# Shaping a helical minibinder for adenylyl-sulfate kinase

The target is a bacterial adenylyl-sulfate kinase, an enzyme of sulfate activation. Its sequence, which may cover just one domain, is: MQQKGKLIWVTGLSGSGKTTIGKAVYEKLKKKYDNTVFLDGDIFREVLGNDLGHTPKDRLENAKRIHKMCKFLISQDINVVCATMSLYKEIHDLNRKEIEEYFEIFIECTIEELIKRDQKGLYSKALKGQRDDVVGVNLPYDRPHNCELIIENSENNHLNEKVEQILNLIGEK

The site combines helices, a strand and adjoining loops. The binder has 69 residues in three helices and starts as: SVVEDLARANEKFKAAGDETRTQLLVDLLEQIVDDIARAGPSTAESKRNFAMYQQTLSEARVVRDRLRQ

This is the structural model for those sequences.
Amino acid sequence: MQQKGKLIWVTGLSGSGKTTIGKAVYEKLKKKYDNTVFLDGDIFREVLGNDLGHTPKDRLENAKRIHKMCKFLISQDINVVCATMSLYKEIHDLNRKEIEEYFEIFIECTIEELIKRDQKGLYSKALKGQRDDVVGVNLPYDRPHNCELIIENSENNHLNEKVEQILNLIGEK
Amino acid sequence: SVVEDLARANEKFKAAGDETRTQLLVDLLEQIVDDIARAGPSTAESKRNFAMYQQTLSEARVVRDRLRQ
Repeated sequence: MQQKGKLIWVTGLSGSGKTTIGKAVYEKLKKKYDNTVFLDGDIFREVLGNDLGHTPKDRLENAKRIHKMCKFLISQDINVVCATMSLYKEIHDLNRKEIEEYFEIFIECTIEELIKRDQKGLYSKALKGQRDDVVGVNLPYDRPHNCELIIENSENNHLNEKVEQILNLIGEK
Repeated sequence: SVVEDLARANEKFKAAGDETRTQLLVDLLEQIVDDIARAGPSTAESKRNFAMYQQTLSEARVVRDRLRQ
């Protein structure tokens, strides 16, 4: 009997809280399954995407590289919790097509709250015209319509309850 | 392949003297290698993949150690 790892794809805009929620899910899952990896999209870019800019083409290529890494790890019977923006229908469809145990979670946050959080100064710079490459302000994204779970995170609280929703979805409650 | 991409990243970070990114690479590879070892590669393909990741990790550790000197 062959086992394959689970891909828990925690996606959302910059500042949505996807990394915080994803890391908390990873920590709980790791306690039960030693063969579990957390992939942070920012760290992935530092290691495997540092040749890429922030154009739509480059962002899609980065997402494809994340997909390839996830698919490889899953094939080695390793669970992957991936916290990434990568808001592209093409990538979500490819994940769903090629990965049997795929769980797509969208971390939703209102634009007002994202602007208030202003992670890395991204939103304020975009609103002042100092940048033109911020997804959700200057660049469109593909909102996930077929994801397994949407978590509303405009109120930055109740982390344990949000994590339990994801664990329940993947059968690990 | 993913392991070839990681090896290219190692060479890039070595050439740039980039200790921070080299340490991130080592951390990622250690996580991968440890988890593959725990899963127990059983096929010729999985053993080859494992060996390639082990070699890349060894090379990245050498680069990290040299940059720390």

On the target, I43, V47, L48, M69, F72 and L73 offer a hydrophobic helical surface beside the strand from T36 to L39. Polar residues in the site include K30, D34, E46, N50 and K68.

Every structure and outcome here is a computed prediction, not a laboratory measurement. Each trial ranks a variant against the running best, initially the starting design. Substitutions always refer to the binder and come in pairs, so their separate effects can only be inferred.

## The hydrophobic surface from target V47 to F72

Does F13I with I32A improve predicted binding? No, it is a regression, and the starting design stays. Binder F13, in helix 1, rests against target V47 and N50, while I32, in helix 2, meets target M69 and L73. The variant cannot be placed confidently, so its contacts are unknown. Shrinking both side chains plausibly leaves less hydrophobic surface buried.

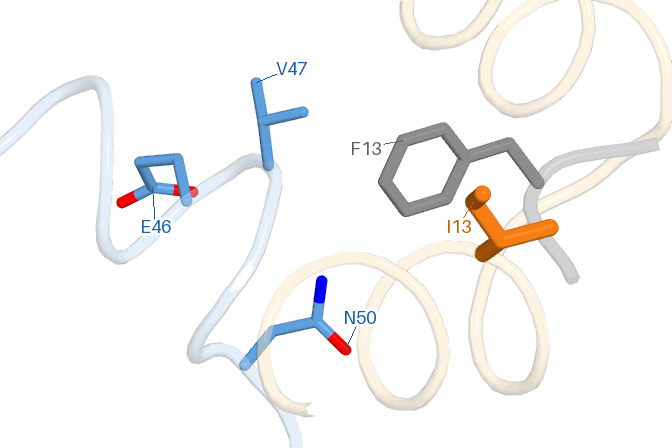
F13I is overlaid on the earlier pose near target E46, V47 and N50, with the old side chain gray, the new one orange and target residues blue. Throughout, dashed lines are the polar contacts of just the one model drawn; the discussion ignores those that don't recur across predictions.

Does V2F with D5I hurt or help modelled binding? It hurts, and the pair is dropped. Early in helix 1, binder V2 fits against target K68 and M69, and D5 grazes target L48. No reliable pose emerges for the variant. A ring may be too bulky for the valine's place, or losing aspartate's charge may be costly.

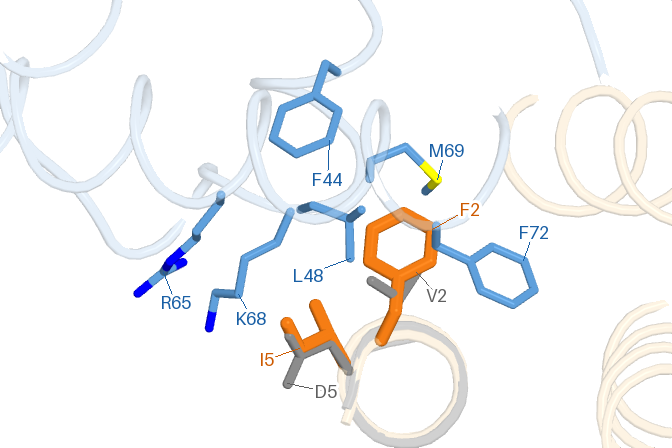
V2F and D5I are overlaid on the earlier pose near target L48, K68, M69 and F72.

Which way does predicted affinity move with D5I and A9K? Downward, so neither is kept. Both original helix 1 residues make only glancing contact, D5 with target L48 and A9 with target V47. The variant's placement is uncertain, so contacts cannot explain the loss. D5I recurs from the previous trial, which casts suspicion on it without clearing the lysine.

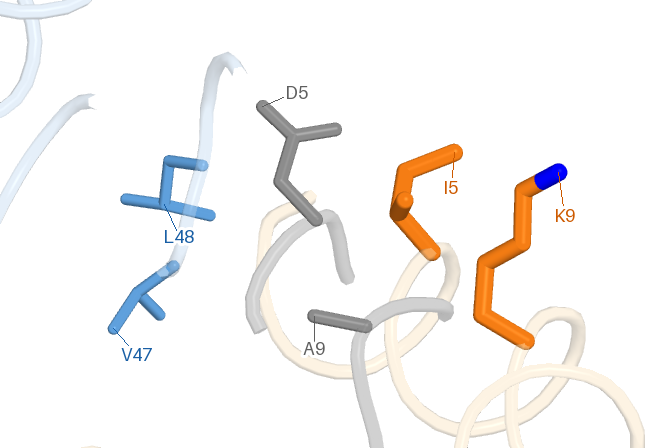
D5I and A9K are overlaid on the earlier pose beside target V47 and L48.

Is I36A with Q55E expected to make the binder less effective? Yes, less effective, and the start remains the running best. Binder I36, in helix 2, lies against target F72 and Q76, whereas Q55, in helix 3, has no lasting contact. The variant lacks a trustworthy pose. Alanine's short reach is the likelier cause, although the added negative charge could matter.

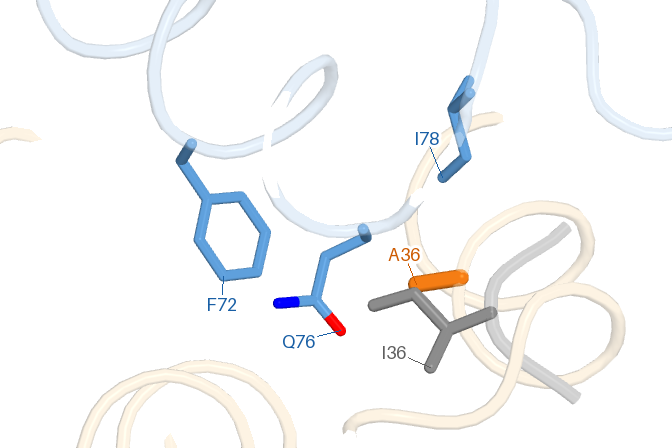
I36A is shown with target F72, Q76 and I78.

Would K12H with N49K give a better binder? No, it is predicted to give a worse one and is set aside. Binder K12, in helix 1, hydrogen-bonds to target N50, and N49, in helix 3, leans on target F72. Neither replacement can be located with confidence. Histidine may lack lysine's reach, or a charge at binder position 49 may suit its hydrophobic neighbor poorly.

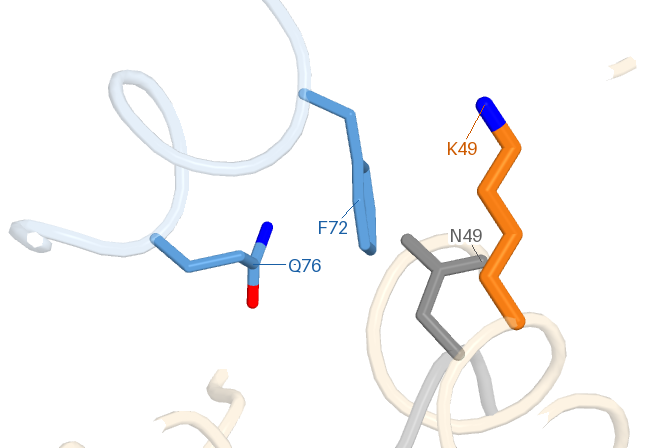
N49K is shown beside target F72 and Q76.

Is F13A with L25I an improvement in computed binding? No, it is a step back and is not adopted. Binder F13 and L25 approach target V47 from helices 1 and 2, and the variant has no dependable pose. Alanine removes the ring, while isoleucine branches closer to the backbone than leucine and favors helices less. Either could loosen the fit around that valine.

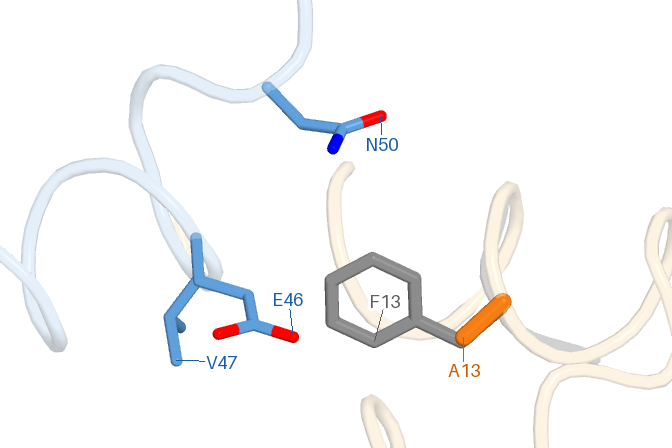
F13A is shown with target E46, V47 and N50.

## The polar rim and the helices beside it

Does T20Y with R38K help or hurt predicted binding? It helps greatly, and this variant becomes the running best. The positions lie at opposite ends of helix 2. Binder T20 has no consistent contact, while the longer Y20 just reaches target E46. K38 sits against target D34 as the arginine does, preserving a positive charge near an acidic residue. These modest contact changes do not explain so large a gain, and neither substitution can claim it alone.

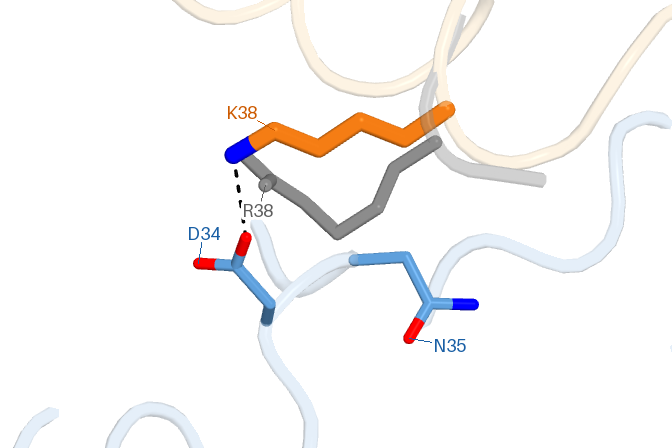
R38K is shown beside target D34 and N35.

Where does modelled affinity go with V2M and D5S? Sharply downward, so the running best stands. Binder V2's fit against target K68 and M69 and D5's light touch on target L48 give way to an uncertain pose. As with V2F and D5I, position 2 grows and position 5 loses its charge, suggesting that this end of helix 1 needs the compact valine, the aspartate or both.

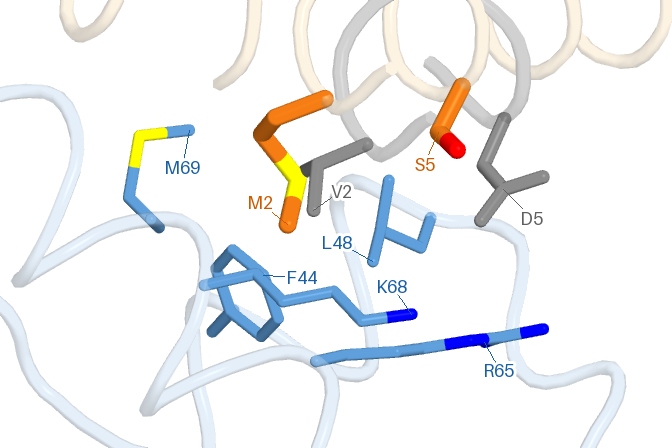
V2M and D5S are shown with target F44, L48, R65, K68 and M69.

Does L28G with I36M make the binder less effective in the prediction? Yes, far less effective, and the pair is rejected. Binder L28, midway along helix 2, brushes target L39 and V47, but glycine keeps no regular contact. I36 meets target F72, Q76 and I78, whereas M36 retains only Q76. Binder I32 also loses target M69. Glycine removes a hydrophobic side chain and tends to destabilize helices, so it could do more damage than the leucine's light contacts suggest.

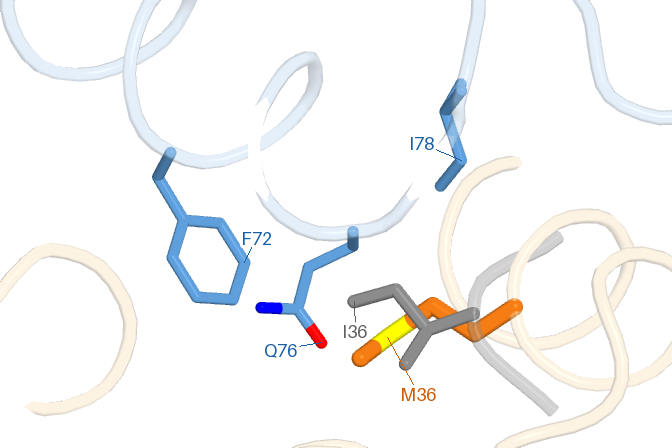
I36M is shown with target F72, Q76 and I78.

## The target's strand edge and the surface around its F72

Would V3P with D35A make a better binder than the running best? Yes, a far better one by prediction, and both substitutions are carried forward. Binder V3 has no stable contact, but P3 settles against target F72. Binder D35, in helix 2, forms a salt bridge with target K30, hydrogen-bonds to the backbone of T36 and touches N35, V37 and I78. A35 keeps only target N35 and I78.

The surroundings adjust. The binder's own D34 takes over the bridge to target K30, while its S1 gains target F72 and its L28 gains target M69. Binder I32 loses that methionine, and binder I36 and Y53 ease away from the phenylalanine. Proline is often tolerated in a helix's first turn, and alanine may steady helix 2 while avoiding a partly buried charge. Either could contribute.

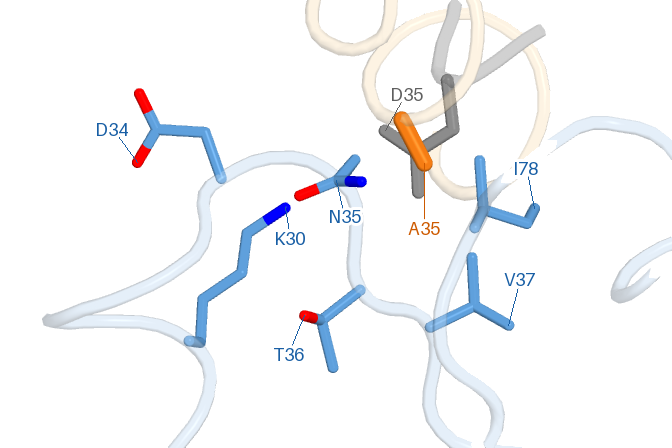
D35A is shown with target K30, N35, T36, V37 and I78.

Does P3W with Y53N represent an improvement? No, predicted binding is about the same, so the pair is not kept. Binder W3 loses the proline's contact with target F72. In helix 3, Y53 skims target F72, L73 and Q76, and N53 skims only F72. Elsewhere, binder I32 replaces L28 against target M69, and binder I36 replaces S1 against target F72. These exchanges may balance out, and proline itself appears dispensable here.

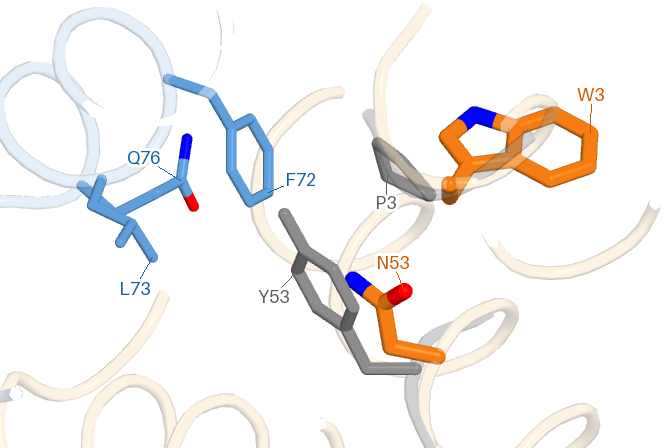
Y53N and P3W are shown with target F72, L73 and Q76.

Is computed binding helped or hurt by V2I with F13L? It is hurt, and the running best is unchanged. Binder V2 now touches target K68, M69 and F72, but I2 misses F72. L13 loses the phenylalanine's hold on target V47. Binder D5's salt bridge to target K68, K12's hydrogen bond to target N50 and S1's contact with target F72 also disappear. New contacts from binder R21, I32 and Y53 apparently do not compensate. Even a slightly larger residue at position 2 may shift helix 1, though this trial cannot separate that from F13L.

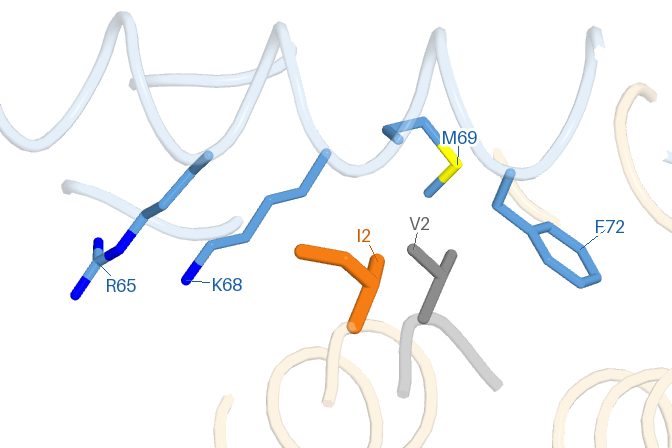
V2I is shown with target R65, K68, M69 and F72.

In which direction does predicted affinity move with I36M and Y53L? Upward, making this the new running best. Binder I36 at this point rests on target I78, and M36 reaches both Q76 and I78. L53 lies firmly against target F72, which the tyrosine only skims. Binder Q31 gains packing against target F38, while S1 loses target F72 and L28 loses target M69.

Flexible methionine and nonpolar leucine may follow this surface more closely. The earlier loss with I36M now points more toward L28G, although the surrounding design has also changed.

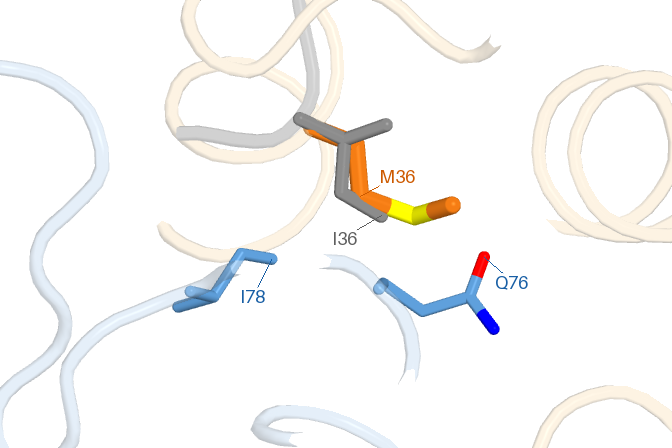
I36M is shown beside target Q76 and I78.

## The edge at target E46 and N50

Does A9E with F13L leave the binder less effective? No, it is modelled as about equally effective, and the running best stays. Binder A9 lightly touches target V47 and L48, whereas E9 presses against both and hydrogen-bonds to target N50. L13 loses target V47, which binder L24 picks up, and Y20 loses target E46. The gains may offset the losses. Tolerance of F13L here makes V2I the likelier source of the earlier decline.

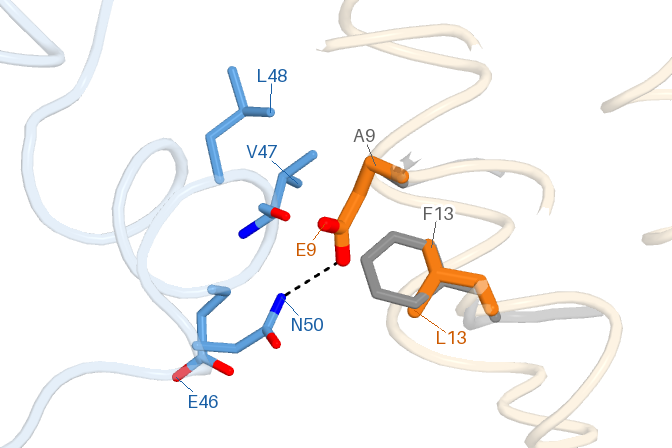
A9E and F13L are shown with target E46, V47, L48 and N50.

Would choosing S1T with R21L yield a better binder? No, the prediction is for a roughly equivalent one, and neither is retained. Serine and threonine at the binder's first position both just reach target K68. In helix 2, R21 forms a salt bridge with target E46, hydrogen-bonds to its backbone and touches target N50. L21 simply rests against that glutamate, while binder Y20 gains a hydrogen bond to it, perhaps making up for the arginine.

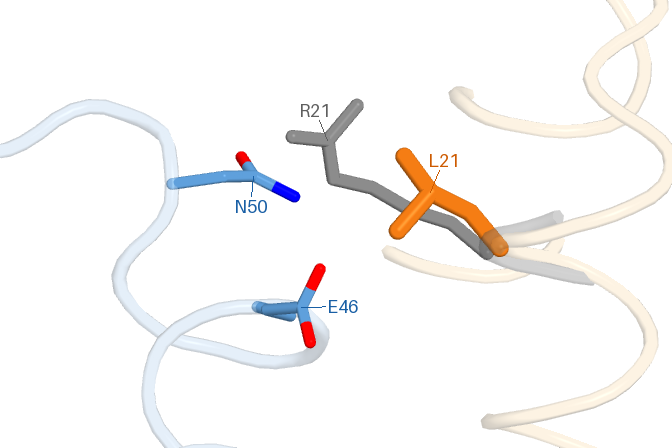
R21L is shown beside target E46 and N50.

Does F13L with Y20R improve on the running best? No, computed binding is much the same, so the pair is left out. Binder L13 gives up target V47 and only grazes N50. R20 replaces the tyrosine's packing against target E46 with a salt bridge. Binder R21 shifts its packing from target N50 to E46, and K12 loses its hydrogen bond to target N50. This edge seems to accept several arrangements of polar contacts.

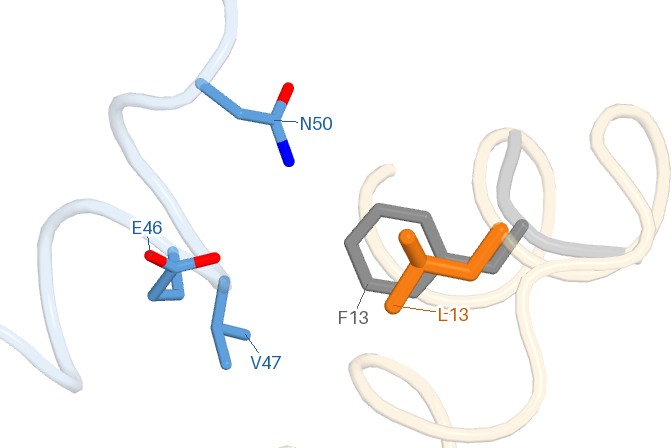
F13L is shown with target E46, V47 and N50.

## The whole interface

The best design overall carries V3P, T20Y, D35A, I36M, R38K and Y53L. It has a confidently modelled interface and is predicted to bind far better than the start.

Its sequence is: SVPEDLARANEKFKAAGDEYRTQLLVDLLEQIVDAMAKAGPSTAESKRNFAMLQQTLSEARVVRDRLRQ

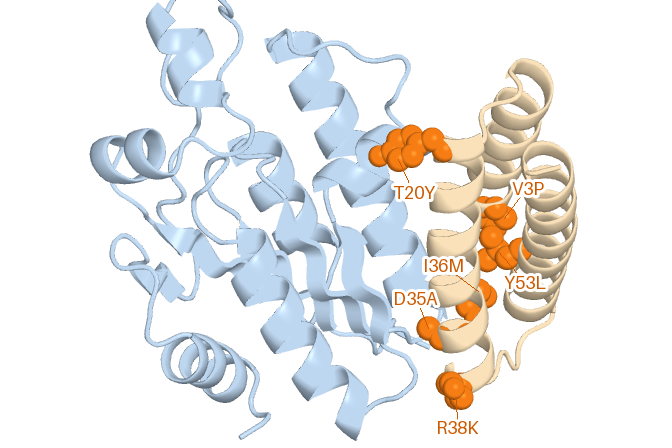
The final complex shows the target in pale blue and the binder in pale orange, with side chains that differ from the start as orange spheres.

The predictions favor a binder that covers the target's hydrophobic surface with all three helices. In helix 1, compact V2 meets target K68, M69 and F72, L6 covers target L48 and M69, and acidic D5 pairs with target K68. In helix 2, aliphatic L24, L25 and I32 cover target I43, V47 and L73, while Q31 hydrogen-bonds to the strand backbone at target F38. In helix 3, N49 and L53 adjoin target F72. Binder L6, L24 and Q31 are never varied, so their roles rest on modelled contacts alone.

The favored pairs are tyrosine at binder position 20 with lysine at 38, proline at 3 with a small alanine at 35, and nonpolar methionine at 36 with leucine at 53. There is some latitude at positions 3 and 53, and along the edge formed by 9, 13, 20 and 21.

Bearing in mind that no substitution is tested alone, the predictions argue against enlarging binder V2, removing the charge of D5, introducing lysine at 9 or 49, replacing F13 with isoleucine or alanine, or cutting the hydrophobic side chains at 28, 32 and 36 down to glycine or alanine.